A binder for this site on a MurR/RpiR family transcriptional regulator from Pseudomonadota faced a mixed surface of helices and loops, where nonpolar side chains lay among polar and charged ones. The problem was to cover the former without stranding the latter away from water. All structures and outcomes below came from computation, not experiment.

Target sequence: MKLLFQSTVSQQASLFAQLEDGSQRLSKNQRVLAKYILEHYQGVVFSTVKQLSRDAGVSEATIVRFAKALNFKGYPGLQKEIRRIVRADLKGTERFKLTYALPEPARKGPLSAIIEKEIENISTLQETLDQKAFHQAVAAMRDASEIIVVGTRSTASLARHLWFGLDKIGLKVTRHLAITTETYDQLARLTRGACLVVIGFPRYLRELVELLEFAKEHGIRTLTITDSRFSALRGDISLYAPAESATFVAAHGAPLILINGLLHEVSAMDKTRTLKALNRFEAVAESNGYFHAA

Starting minibinder, the first baseline: MKSREVVFIAEAEDFLFLVLVEISPEGRRKALDWLPIPKSHPNYDREKTIAEVKRTEPDAVVADPEEVVEVLSLIYS

## Mutant 1: L18Q/T56F

Binder L18, in strand 2, lay against target F46, and T56, in helix 1, hydrogen-bonded to the target G43 backbone. Predicted affinity rose, making this the baseline. Q18 kept the F46 contact and bonded to the target Q42 backbone, while F56 spread across target Y36, H40, G43, V44, S47, Q51 and D55. Either the new bond or the wider coverage could have been responsible.

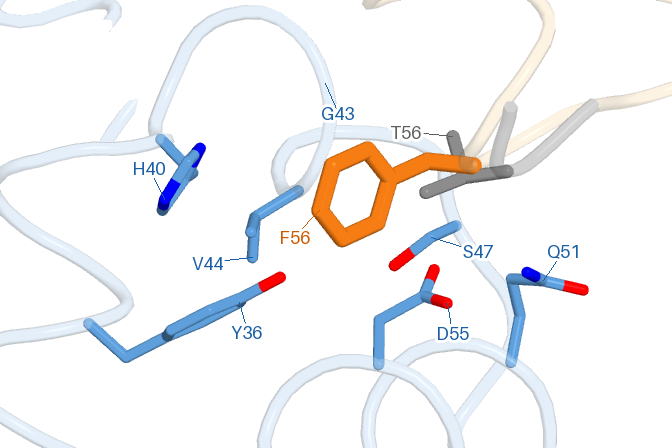
T56F near target Y36, G43 and V44, with the old side chain gray, the new one orange and target residues blue. Throughout, dashed lines are the polar contacts of just the one model drawn; the text goes by what most predictions agree on, which may be fewer bonds.

## Mutant 2: E57N

Binder loop residue E57 only grazed target F46, S47 and T48. This single substitution was predicted to boost binding and was kept. N57 hydrogen-bonded to the backbone of target G43 and S47, probably because a short amide, unlike a carboxylate, can both donate and accept such bonds.

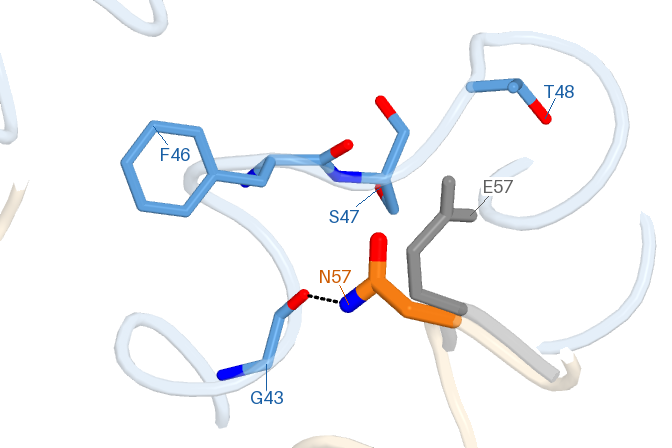
E57N beside target G43, F46, S47 and T48.

## Mutant 3: F17V/R55Y

Binder F17, in strand 2, covered target L98, A101 and L102; R55, in helix 1, bonded to target Y36 and Q51. The mutant scored level with the baseline and was set aside. V17 had no stable contact and Y55 rested on target D55, suggesting that neither original side chain was essential.

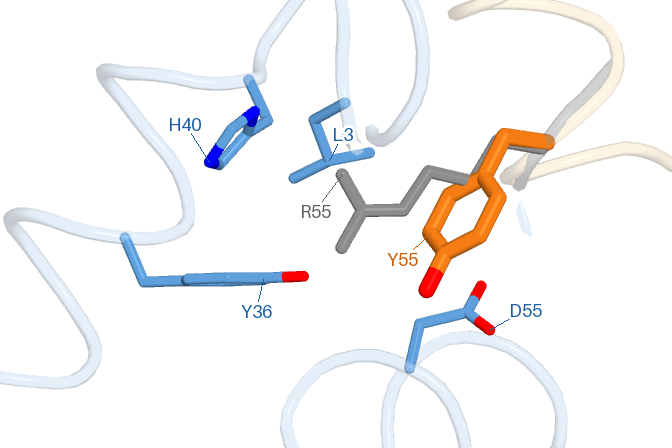
R55Y with target Y36, H40 and D55.

## Mutant 4: V7L/H41N

Binder V7, in strand 1, touched target F46, and loop residue H41 had contacted target T8 in the starting design. Computed binding went up, and both substitutions were retained. L7 still met F46, while N41 merely brushed target Q42 and E94. Leucine may have fitted the ring better, but the contacts gave no clear explanation.

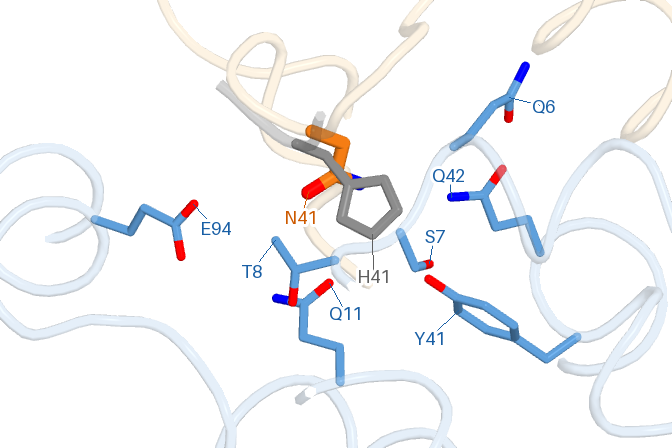
H41N near target T8, Q42 and E94.

## Mutant 5: L16A/Q18M/W34Y/S40D

Binder L16, in strand 2, had no lasting contact, and Q18 bonded to target Q42. W34, in strand 3, touched target R87 and L98, and loop residue S40 bonded to target E94. Predicted affinity fell, so the baseline stood. A16 remained uninvolved, M18 lost the hydrogen bond, and Y34 lost L98. D40 paired with target K97 but sat near the like-charged E94. Several of these changes could have contributed.

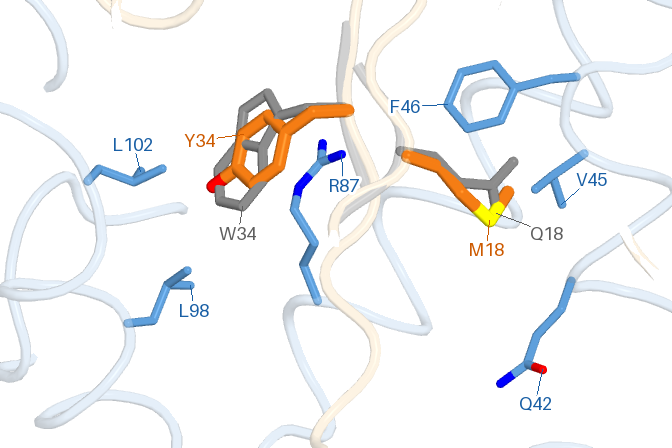
W34Y and Q18M with target Q42, F46, R87 and L98.

## Mutant 6: S40D/Y76H

Binder S40 bonded to target E94, and Y76, near the C-terminus, touched target L102 and A246. Computed binding barely moved, and neither substitution was kept. D40 again approached E94, and H76 met target L102 and P105. The charge mismatch seemed tolerable, perhaps because water screened it.

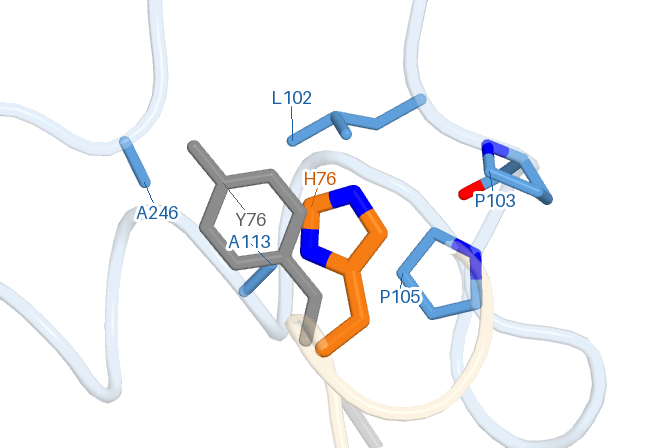
Y76H among target L102, P105 and A246.

## Mutant 7: I37E/V68A

Binder I37, in strand 3, leaned on target Q42, whereas V68, in helix 2, made no persistent contact. The calculation showed no preference, leaving the baseline in place. E37 and binder T49 both hydrogen-bonded to Q42, and A68 stayed clear of the target. The polar contacts may only have replaced the lost packing.

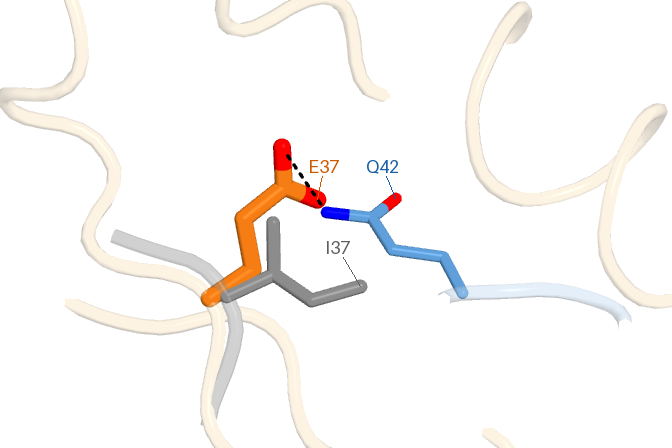
I37E next to target Q42.

## Mutant 8: W34Y/N43D

Binder W34 touched target L98 and held target R87 through packing and a backbone hydrogen bond; loop residue N43 had no regular partner. Predicted affinity was essentially unchanged, as was the baseline. Y34 lost L98 but kept both R87 interactions, and D43 skimmed target L3 and L4. With W34Y and S40D each tolerated elsewhere, L16A or Q18M became the likelier liability in mutant 5.

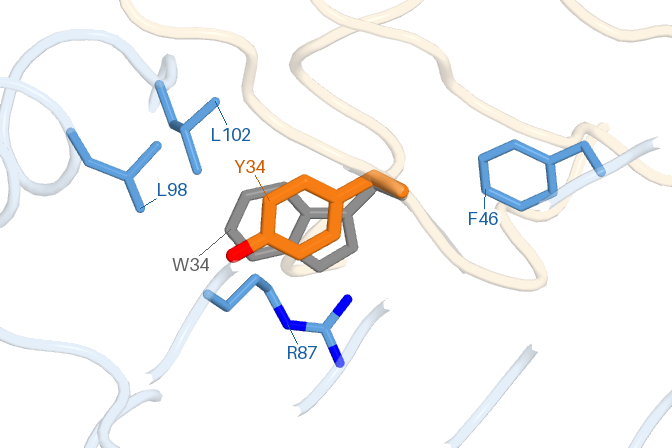
W34Y near target R87 and L98.

## Mutant 9: A12K/F17I/I37E/F56L

Binder A12, in strand 1, lacked a steady partner. F17 covered target L98, A101 and L102, I37 met target Q42, and F56 spanned target Y36, H40, G43, V44 and D55. The mutant scored above the baseline and replaced it. K12 bonded to the target A101 backbone, I17 largely withdrew, E37 bonded to Q42, and L56 covered target G43, V44, S47, Q51 and D55. The K12 bond and the fit of L56 were plausible contributors, though neither was isolated.

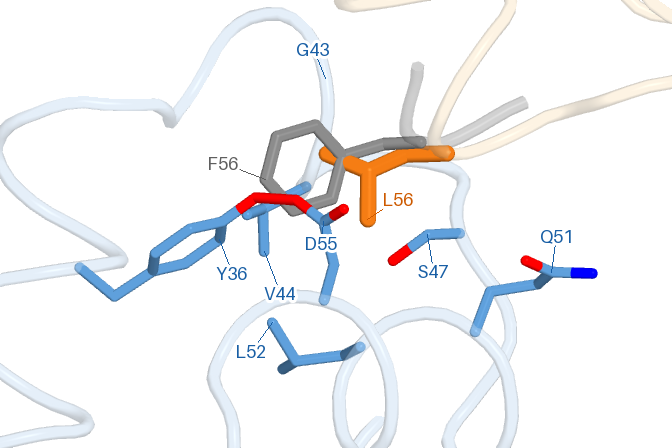
F56L with target G43, V44, S47, Q51 and D55.

## Mutant 10: V53F/N57Y

Binder V53, in helix 1, touched target Q42, and N57 bonded to the target G43 and S47 backbone. Computed binding went down sharply, and the mutant was discarded. F53 lost contact, and Y57 only skirted target F46 and Q51 without those bonds. The rings were probably ill suited to such a close approach to the backbone.

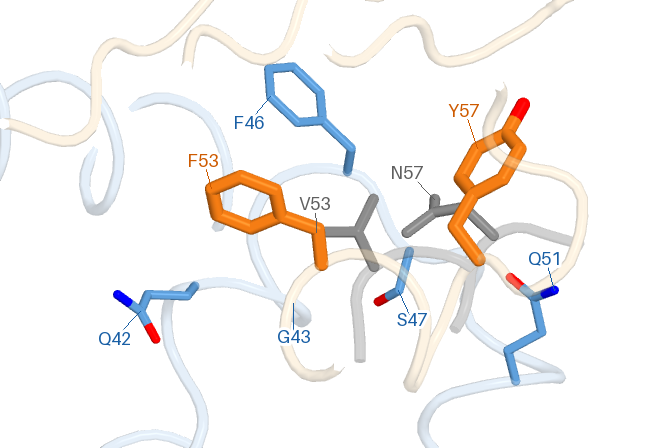
N57Y and V53F near target Q42, G43 and S47.

## Mutant 11: T49N/L56K

In binder helix 1, T49 met target Q42 and L56 covered the patch around target V44. The pair was strongly disfavored by the calculation and dropped. N49 lost contact, while K56 bonded to target Y36 but retained only G43 from the patch. Binder E37 and E52 also lost hydrogen bonds, to target Q42 and H40 respectively. One new bond apparently could not offset these losses.

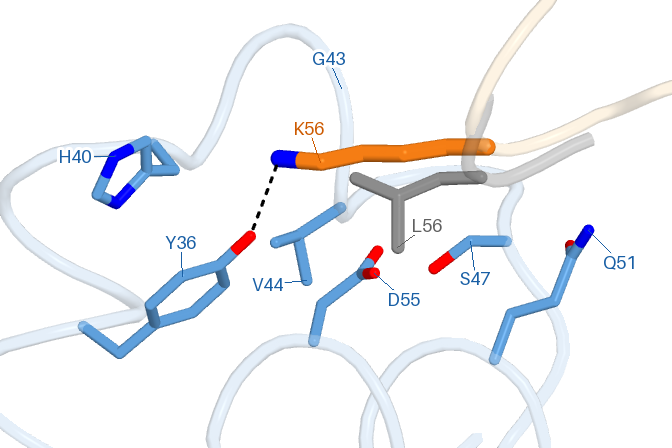
L56K with target Y36, G43 and V44.

## Mutant 12: D33R/L72V

Binder D33, in strand 3, formed salt bridges with target R83 and R87, and L72, in helix 2, touched target L102 and P103. Predicted affinity fell steeply, and the baseline held. R33 placed a positive charge beside R83, and the shorter V72 no longer reached P103. Charge reversal was the likelier cause, although it was not tested alone.

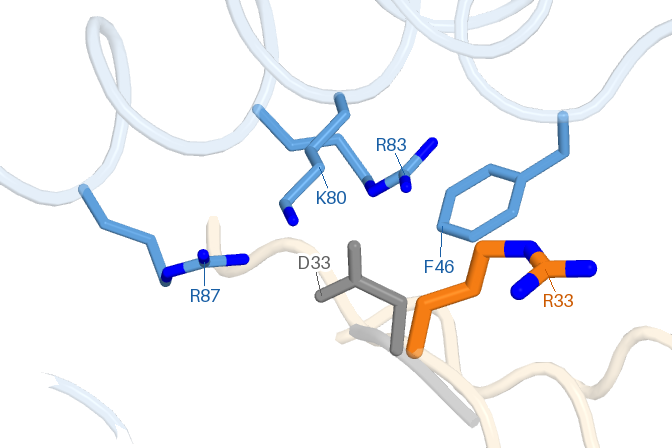
D33R facing target R83 and R87.

## Mutant 13: N43S/L56F/N57L/I75W

Binder N43 grazed target Q6, L56 covered the target V44 patch, N57 bonded to the target backbone, and I75, in helix 2, touched target L102. The mutant scored far below the baseline and was not kept. S43 and W75 had no stable contacts, and L57 met target F46 without hydrogen bonding. Because F56 still packed broadly and had served in earlier baselines, N57L and I75W were more suspect.

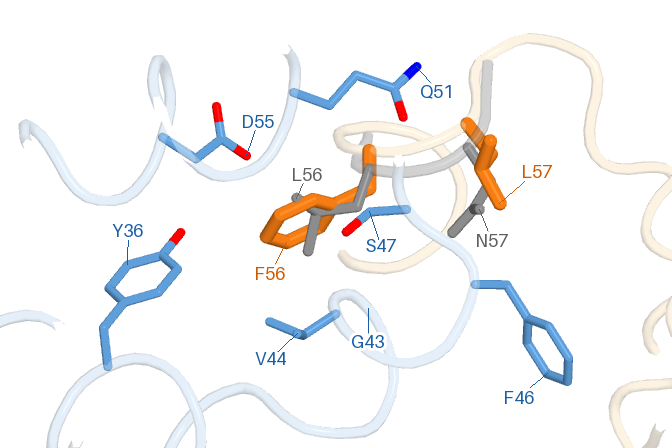
L56F and N57L near target G43, V44, F46 and S47.

## Mutant 14: F15N/N57D

Binder F15, in strand 2, lay across target E94, K97 and L98, while N57 bonded to target G43 and S47. These substitutions were predicted to diminish binding greatly and were rejected. No reliable pose emerged, so new contacts could not be assigned. Removing a nonpolar ring, a hydrogen-bond donor, or both may have been the cause.

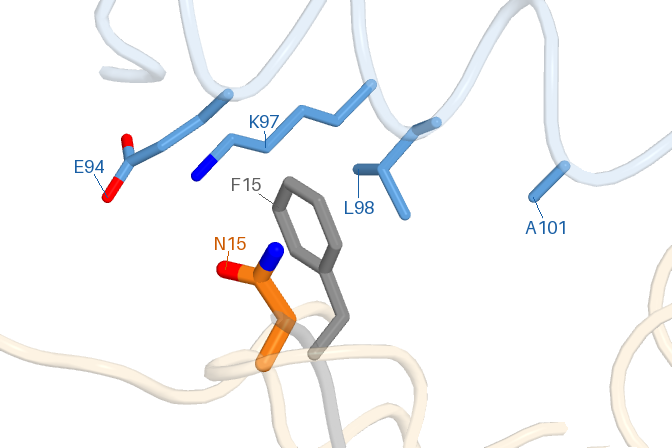
F15N with target E94, K97, L98 and A101.

## Mutant 15: E13R/I17K/P42Y/T49I

Binder loop residues E13 and P42 touched target A101 and, faintly, T8, respectively. I17 brushed target L98 and L102, and T49 met target Q42. Computed binding went down by a wide margin, so the baseline remained. The binder's placement was too uncertain to explain this, although lysine beside two target leucines was a plausible liability.

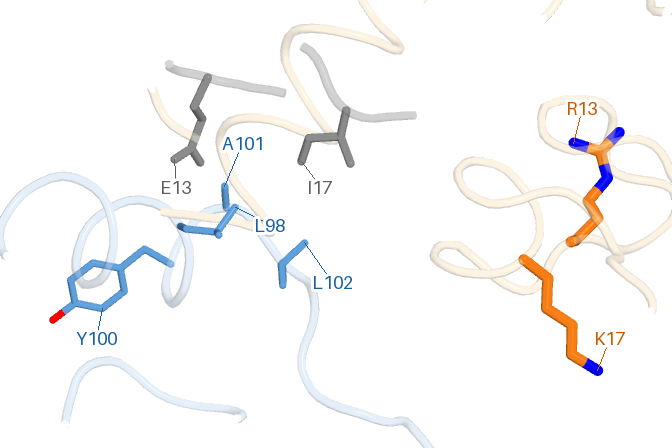
E13R and I17K, overlaid on the baseline's pose, near target L98, A101 and L102.

## Mutant 16: Q18L/L56T

Binder Q18 bonded to the target Q42 backbone, and L56 covered the target V44 patch; both reverted to their starting residues. The calculation heavily disfavored the mutant, which was dropped. L18 kept only target F46, and T56 only target G43. This mirrored mutant 1, again without separating the two positions.

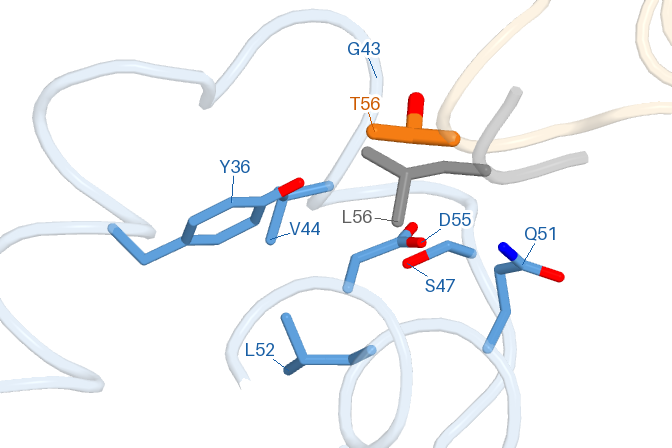
L56T with target G43, V44, S47, Q51 and D55.

## Overall result

Mutant 9 was the best design, with a confidently modelled interface and predicted binding far above the start. It carried V7L/A12K/F17I/L18Q/I37E/H41N/T56L/E57N.

Final sequence: MKSREVLFIAEKEDFLIQVLVEISPEGRRKALDWLPEPKSNPNYDREKTIAEVKRLNPDAVVADPEEVVEVLSLIYS

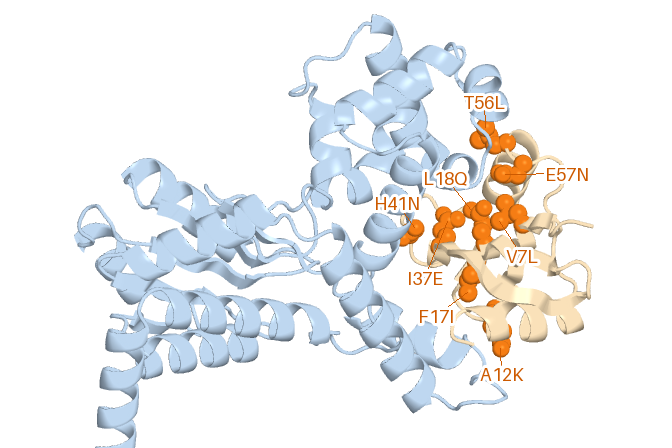
The final complex, with the target pale blue, the binder pale orange and side chains differing from the start as orange spheres.

The predictions favored short or flexible amides against the target backbone: binder N57 at target G43 and S47, the only substitution tested alone, and Q18 at target Q42. They also favored leucine or phenylalanine at binder position 56 over target G43 and V44, and an acid at position 33 facing target R83 and R87. Nonpolar contacts completed the modelled interface, with binder L7 and L20 on target F46, F15 on target L98, and L72 and I75 on target L102. Binder positions 34, 37, 40, 55 and 76 tolerated the alternatives tried.

The calculation disfavored mutants with tyrosine, leucine or aspartate at binder position 57, lysine or threonine at 56, nonpolar residues at 18, arginine at 33, or larger rings at 53 and 75. Each came with other substitutions, so these were patterns to avoid rather than established individual effects.